# A helical minibinder against a PEBP family protein

The starting design is a 91-residue minibinder that rests its first and third helices against the target, a PEBP family protein from Methanomicrobia. All structures and binding effects here are computed, and none has been tested experimentally.

Target sequence: MKPLTVRISVKNLPPQYTCDGNNVSPALEVDGIEENGIASLALMMTDADAPGGGTFPHWLIWNMDVVSIVPENIPKDLTVSFPISAVQGKNAKGEIGYSGPCPPNGQAHRYEIKVYGLDTRLELAPGSEQEDLVKAMQGHVIQFGTTSVVYGR

Starting design: MEKDIKELKKLIEEQMLTGKFSSSSMGIAFMALRVYLKDPNNKEIRELLLMALILFYEEFSEYFKEKGEMTEDEKEILKLAKKLIKELENS

Folding the sequences together gives this model.
């Protein structure tokens, strides 16, 4: 298992990536990908400060193409073919794909973004939930990286 | 040895996937170090130790930011972890 370096260009997330703006996914850089052995990428974004910790998913995406740049504004579809190939799950709001930070007024929350380098593409139905994605990844994680962003209203 | 490696991989993976499963990042880091000391030239063990130390360092650094105060022992453990991470990355 080797680390990945995950970068987002900002530490404080601009409103365009949140419920106070366009609510679209931010772009991400993923460095240190081992060209041998990685068959797909997966990503989970969760609210680290929500009750239950990492069980409040804002974004579940897997079977992503192995890319060093995840473009912004990934379509909110069960399956995606542009700008990258991917499959997406159901977020905490019961919607497919990315749902940006929307903490209670007067609060700032930390959102953790975990990226997994997997040795396979997952046999996991589109629209699956966090627990199913976690189970499907077991035994397949060969690289991992994490970063976090803050957003307050 | 192979059994230890398999168990260590499982624990590290659970930490990556959930962060809350069966063991703390500190406990996993100590297990990885014990396995490493038995066979320090094993490439797979070195990689597992590297990952365990990174997970530990990230969790414990976050604790420091929020609390602002650490014991001297806690400070020394973080210094050692950071130093060992650098050495493992360069070898």
């Amino acid at each position: 298992m080797k680390p990945l370096t995950v970068r987002i260009s900002v530490k404080n997330l601009p409103p365009q990536y949140t419920c106070d703006g366009n609510n679209v996914s931010p772009a991400l850089e993923v460095d240190g990908i081992e060209e041998n052995g990685i068959a797909s990428l997966a990503l989970m974004m969760t609210d680290a400060d929500a009750p239950g910790g990492g069980t409040f998913p804002h974004w579940l995406i897997w079977n992503m193409d192995v890319v060093s740049i995840v473009p912004e504004n990934i379509p909110k579809d069960l399956t995606v073919s542009f700008p990258i190939s991917a499959v997406q799950g159901k977020n905490a709001k019961g919607e497919i794909g990315y749902s940006g930070p929307c903490p209670p007024n007067g609060q700032a929350h930390r959102y953790e973004i975990k990226v997994y380098g997997l040795d396979t593409r997952l046999e996991l139905a589109p629209g699956s939930e966090q627990e199913d994605l976690v189970k499907a990844m077991q035994g397949h994680v060969i690289q991992f990286g994490t970063t976090s962003v803050v957003y307050g209203r | 040895m192979e059994k230890d490696i398999k168990e260590l991989k499982k624990l590290i993976e659970e930490q990556m996937l959930t962060g809350k499963f069966s063991s703390s990042s500190m406990g996993i880091a100590f297990m990885a170090l014990r396995v490493y000391l038995k066979d320090p030239n094993n490439k797979e063990i070195r990689e597992l130790l590297l990952m365990a130390l990174i997970l530990f360092y990230e969790e414990f650094s976050e604790y420091f930011k929020e609390k602002g105060e650490m014991t001297e022992d806690e400070k020394e453990i973080l210094k050692l972890a950071k130093k060992l991470i650098k050495e493992l990355e360069n070898s």

On binder helix 1, Ile12, Met16 and Leu17 cover a patch including target Met1, Tyr116, Met137 and Phe144, while binder Glu13 hydrogen-bonds to the target backbone at Gly139, His140 and Val141. Helix 3 lies over target Pro3 and Phe144 and forms salt bridges with target Lys2 and Arg110. Each mutant is made from the incumbent, the best binder so far, and compared with it.

## Mutant 1

Thr18 to Glu alters a residue that grazes target Lys114 and Val134. Lys65 to Arg and Glu66 to Lys alter two without lasting contacts. Swapping these in is predicted to strengthen binding, and the mutant becomes the incumbent.

Glu18 remains peripheral. Arg65 forms a salt bridge with target Asp49, despite nearby target Arg110, and Lys66 hydrogen-bonds to the backbone of target Ala48. These links may secure helix 3, though no change is isolated.

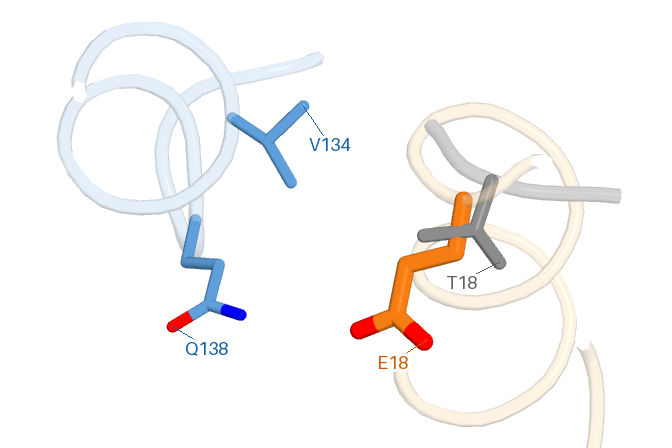
Thr18 to Glu beside target Val134 and Gln138, with the old side chain gray, the new one orange and target residues blue. Dashes in these pictures mark polar contacts in a single prediction; some don't hold up in repeat predictions, and the text doesn't count them.

## Mutant 2

The changes are Lys9 to Phe, Met16 to Phe and Leu55 to Tyr. Lys9 brushes target Met1, Met16 meets target Met1 and Phe144, and Leu55 shares that ring. Following these changes, modeled binding is far weaker.

No reliable placement emerges. Perhaps the aromatic rings crowd a patch fitted to slimmer side chains.

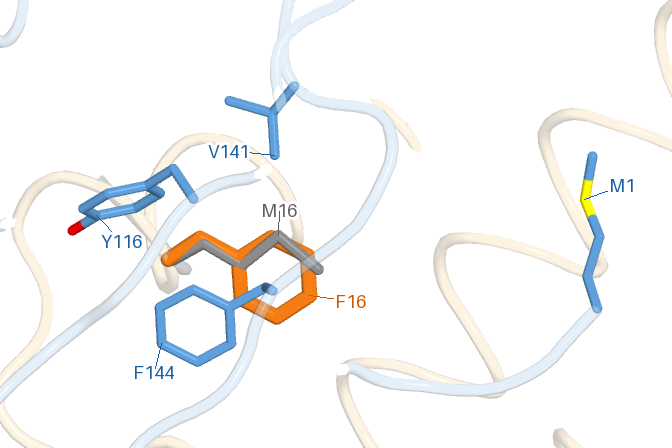
Met16 to Phe near target Met1, Tyr116, Val141 and Phe144.

## Mutant 3

Ile12 to Arg and Glu13 to Leu replace two neighbors of target Met1, with Glu13 also holding the target's Gly139 loop. This binder should bind far less avidly than the incumbent.

Its position is uncertain. Leucine's side chain cannot accept hydrogen bonds, and arginine brings charge to a nonpolar contact, so either could be responsible.

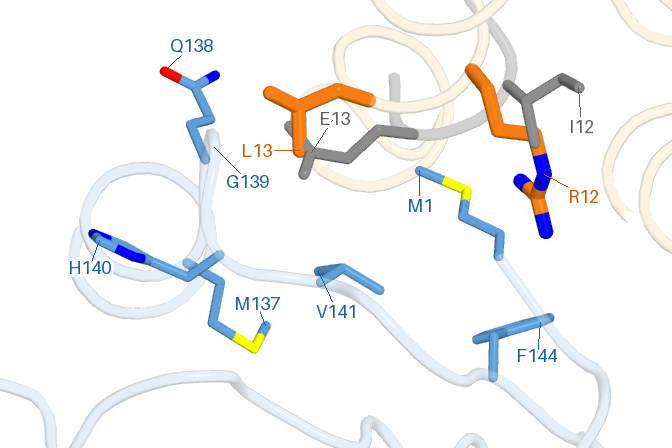
Glu13 to Leu and Ile12 to Arg, overlaid on the incumbent's pose near target Met1 and Gly139 through Val141.

## Mutant 4

Leu55 to Phe enlarges a residue touching target Phe144, and Lys66 to Met replaces the partner of target Ala48. Predicted binding is weaker than the incumbent's.

Phe55 still meets target Phe144, but Met66 makes no lasting contact, and Glu13 loses its bond to target Val141. The missing hydrogen bonds plausibly explain the decline.

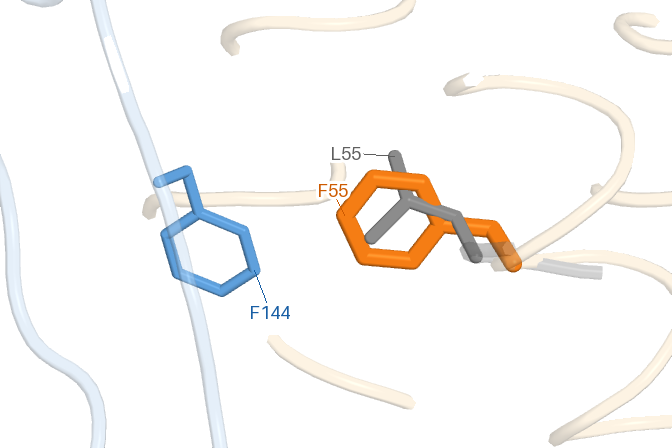
Leu55 to Phe beside target Phe144.

## Mutant 5

Helix 3 receives Glu47 to Leu, Met51 to Arg and Glu58 to Phe. Glu47 pairs with target Lys2, Met51 covers target Pro3 and Phe144, and Glu58 touches target Thr146. These swaps are expected to leave a much weaker binder.

The complex has no dependable arrangement. Losing a salt bridge and putting charge on a hydrophobic patch are both likely costs.

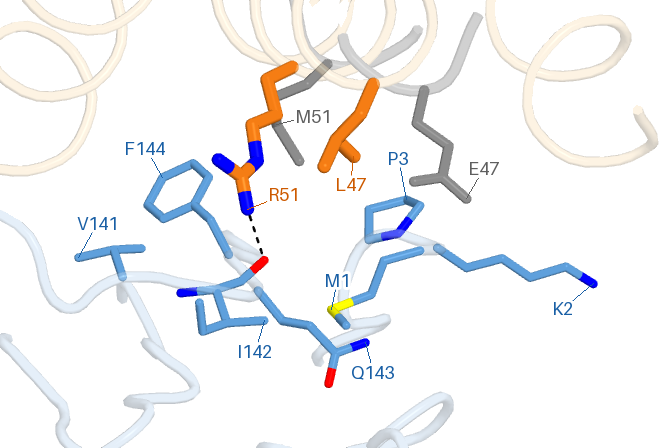
Met51 to Arg and Glu47 to Leu near target Lys2, Pro3 and Phe144.

## Mutant 6

Glu13 to Val replaces the residue bonded to the target's Gly139 loop, while Ser61 to Thr and Glu74 to Asp lie off the interface. Afterward, computed binding is far weaker.

The binder cannot be placed with confidence. Valine, like leucine, lacks a carboxylate to accept backbone hydrogen bonds, making position 13 the leading suspect.

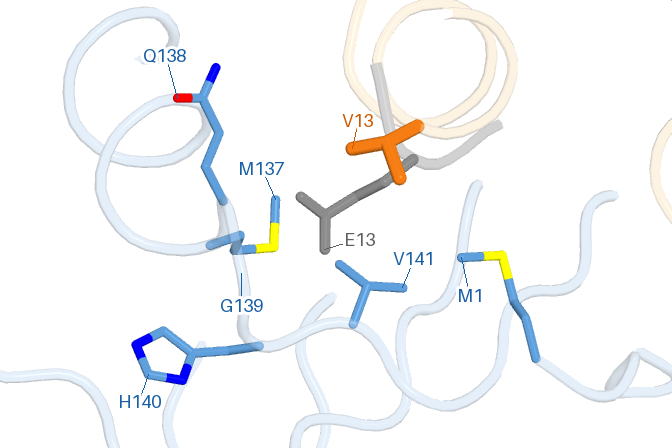
Glu13 to Val near target Met1, Gly139, His140 and Val141.

## Mutant 7

Phe21 to Ser falls in the loop after helix 1, and Ser24 to Val in helix 2. Neither original residue steadily touches the target. This binder should bind far more avidly, and it becomes the incumbent.

Neither new residue engages the target, and Glu62 loses some packing against target Arg110. The contacts do not explain the gain; an effect on the binder's own shape is possible.

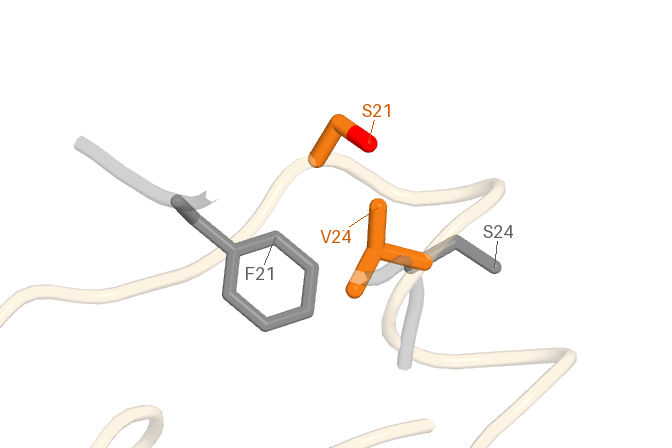
Phe21 to Ser and Ser24 to Val, with the old binder overlaid on the new pose.

## Mutant 8

The changes are Lys9 to Ile, Ile54 to Val and Arg65 to Val. Lys9 skims target Met1, Ile54 rests on target Pro3, and Arg65 pairs with target Asp49. In the model, the mutant binds far less strongly than the incumbent.

None of the replacements holds a contact. The binder shifts, drawing Ile12 and Glu13 off target Met1 and bringing Ser22 to target Glu112 and Phe144. Shorter side chains on helix 3 may no longer hold the original alignment.

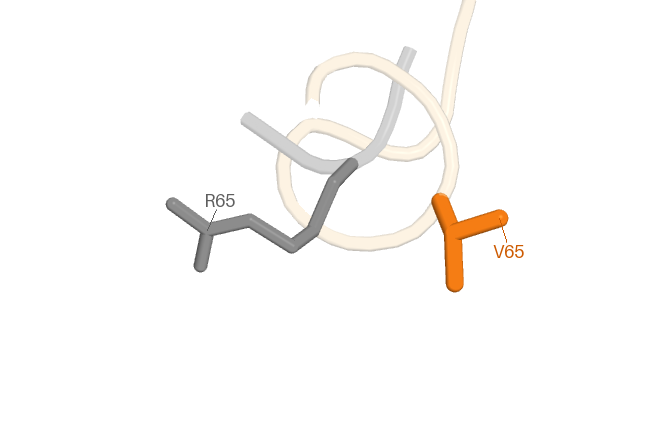
Arg65 to Val, with the old binder overlaid on the new pose.

## Mutant 9

Ser21 to Phe restores the original loop residue, alongside Ser61 to Ala. Neither serine has a regular target partner. Making both swaps is predicted to weaken binding greatly.

The replacements also lack partners, yet Ile12 and Glu13 lose contact with target Met1. Together with mutant 7, this suggests that position 21 influences how helix 1 sits, although neither mutant tests it alone.

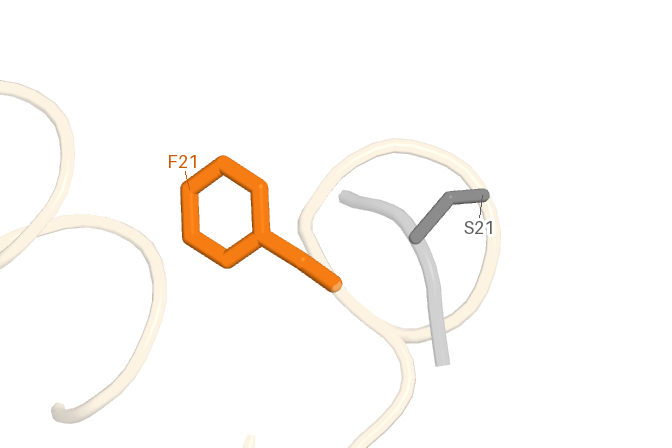
Ser21 to Phe in the binder's loop.

## Mutant 10

Lys20 to Gly, Ser22 to Pro, Phe60 to Met and Leu84 to Gly all affect residues without sustained target contacts. Following these changes, predicted binding is stronger, and all four enter the incumbent.

The contacts are unchanged and offer no explanation. Glycine permits tight turns and proline often suits the start of a helix, so they may ease the entry into helix 2.

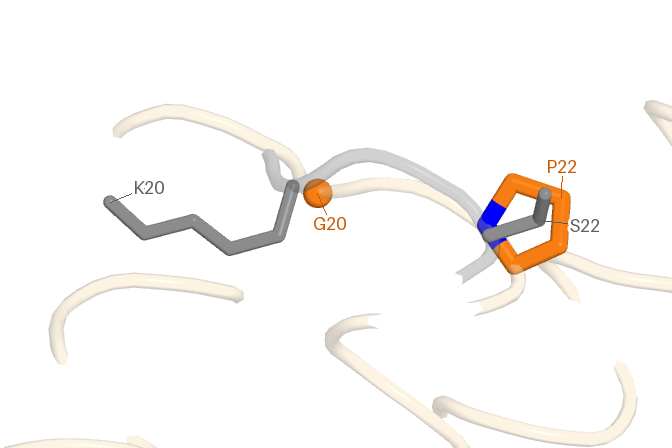
Lys20 to Gly and Ser22 to Pro in the binder.

## Mutant 11

This mutant combines Glu18 to Thr, Leu49 to Ala, Met51 to Glu and Arg65 to Lys. Glu18 now touches target Val134, Leu49 has no steady partner, Met51 meets target Lys2, Pro3 and Phe144, and Arg65 pairs with target Asp49. It should bind far less avidly than the incumbent.

No convincing complex appears. As in mutant 5, charge at position 51 may suit the largely nonpolar surface poorly.

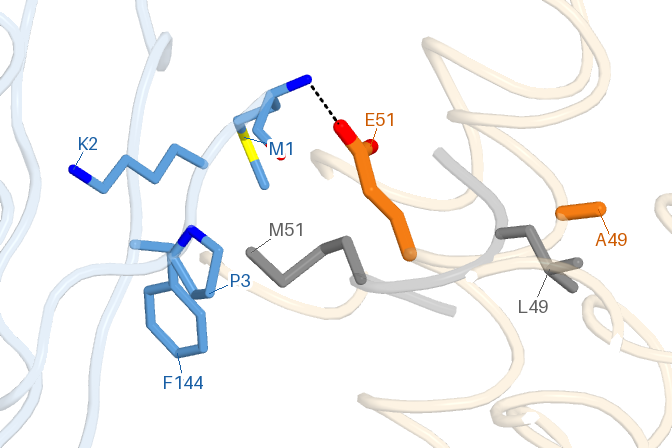
Met51 to Glu and Leu49 to Ala, with target Met1, Lys2, Pro3 and Phe144.

## Mutant 12

Met16 to Asp and Leu17 to Tyr alter the pair covering target Tyr116, Met137, Val141 and Phe144, while Arg65 to His replaces the partner of target Asp49. Binding is computed to be far weaker than the incumbent's.

The placement is unresolved. Burying aspartate is probably costly, tyrosine may be too large, and histidine is a poor substitute in a salt bridge.

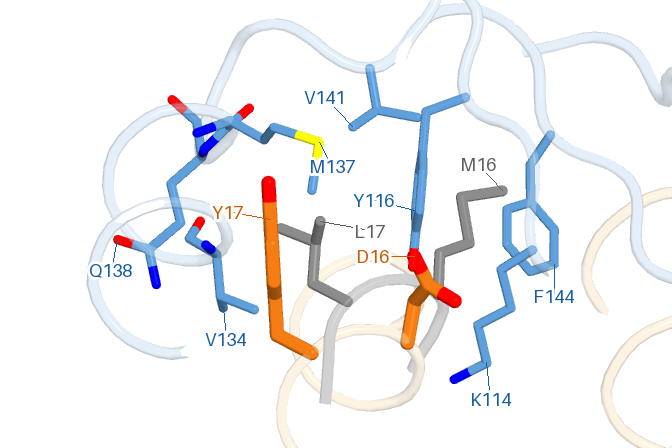
Leu17 to Tyr and Met16 to Asp, overlaid on the incumbent's pose near target Tyr116, Met137, Val141 and Phe144.

## Mutant 13

Leu17 to Asp, Leu55 to Tyr and Arg65 to Ala replace residues touching the target's Met137 patch, Phe144 and Asp49, respectively. Swapping them in is expected to give a far weaker binder.

The model finds no trustworthy fit. Aspartate presumably spoils a hydrophobic contact, and alanine cannot keep the salt bridge.

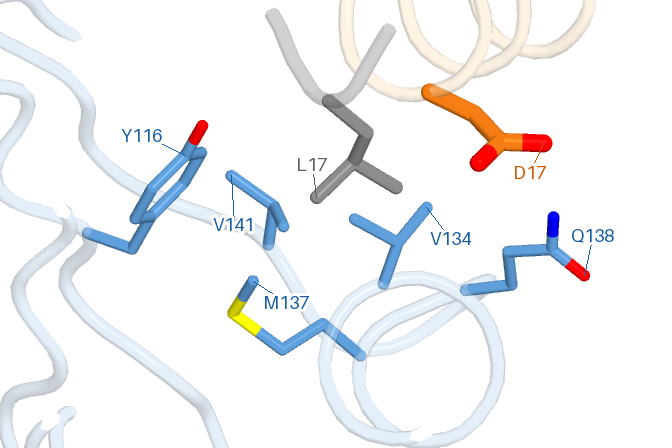
Leu17 to Asp, overlaid on the incumbent's pose near target Tyr116, Met137, Gln138 and Val141.

## Mutant 14

Glu13 to Leu comes with Leu48 to Phe and Arg65 to Gln. Glu13 holds the target's Gly139 loop, Leu48 grazes target Met1, and Arg65 pairs with target Asp49. After these changes, modeled binding is much weaker.

No clear docking position results. Removing charged anchors from both interface helices is a likely cause.

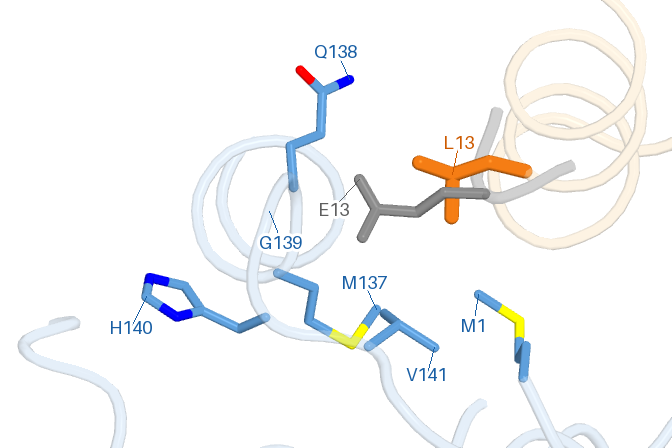
Glu13 to Leu near target Met1, Gly139, His140 and Val141.

## Mutant 15

Gln15 to Trp and Leu48 to Val alter residues in glancing contact with target Lys114 and Met1, respectively. This binder should bind far less avidly than the incumbent.

Neither replacement maintains a contact. Glu13 also loses its packing against target Met1, as does Arg65 against target Arg110. These modest differences do not readily explain so large a drop.

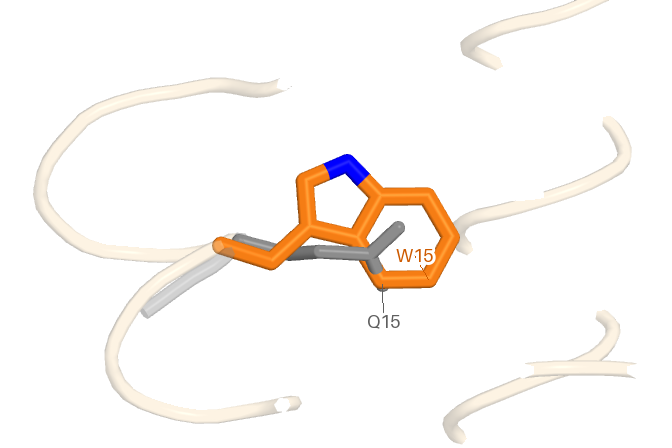
Gln15 to Trp on binder helix 1.

## Mutant 16

The changes are Lys43 to Glu, Leu50 to Lys and Lys66 to Tyr. Lys43 sits near the similarly charged target Lys2, Leu50 touches target Pro3, and Lys66 bonds to target Ala48. The mutant is predicted to bind far less strongly than the incumbent.

Glu43 has no lasting contact, Lys50 still meets target Pro3, and Tyr66 hydrogen-bonds to both target Ala48 and Asp49. The contacts alone do not explain the loss, although desolvating Lys50 might outweigh the added bond.

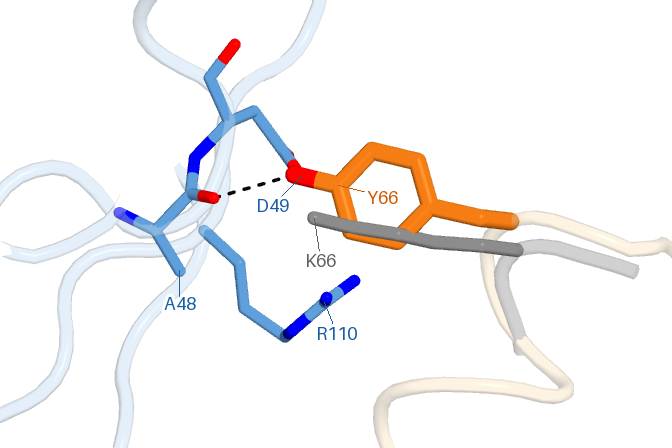
Lys66 to Tyr near target Ala48, Asp49 and Arg110.

## The resulting design

The best design is mutant 10, which also carries the changes from mutants 1 and 7. It is predicted to bind far more strongly than the starting design, with a confidently modeled interface.

Final sequence: MEKDIKELKKLIEEQMLEGGSPSVSMGIAFMALRVYLKDPNNKEIRELLLMALILFYEEMSEYFRKKGEMTEDEKEILKLAKKGIKELENS

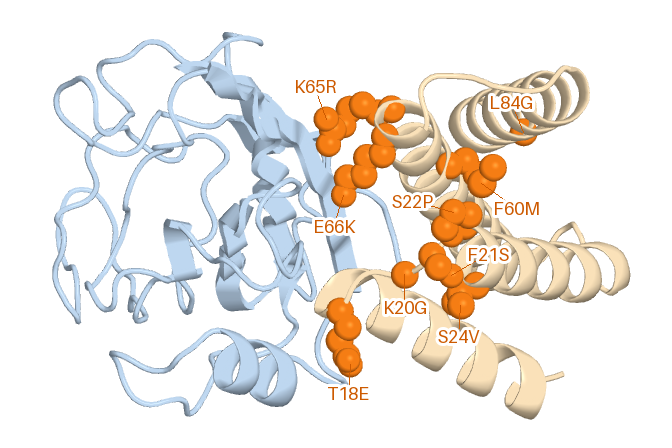
The final complex, with the target pale blue, the binder pale orange and side chains that differ from the start as orange spheres.

## What the target wants

The predictions favor a nonpolar, nonaromatic center. Binder Ile12, Met16 and Leu17 cover the patch around target Met1, Tyr116 and Val141, while binder Leu50, Met51, Ile54 and Leu55 cover target Pro3 and Phe144.

Around that center, they favor polar anchors: Glu13 for the backbone of the target's Gly139 loop, Glu62 for target Arg110, Arg65 for target Asp49 and Lys66 for the backbone of target Ala48. Away from the interface, the preferred design has Gly20, Ser21, Pro22 and Val24, which may help position the helices.

Because the changes come in groups, each individual preference is an inference. With that caution, the predictions argue against putting charges or aromatic rings in the nonpolar center, replacing binder Glu13 or Arg65, or returning phenylalanine to binder position 21.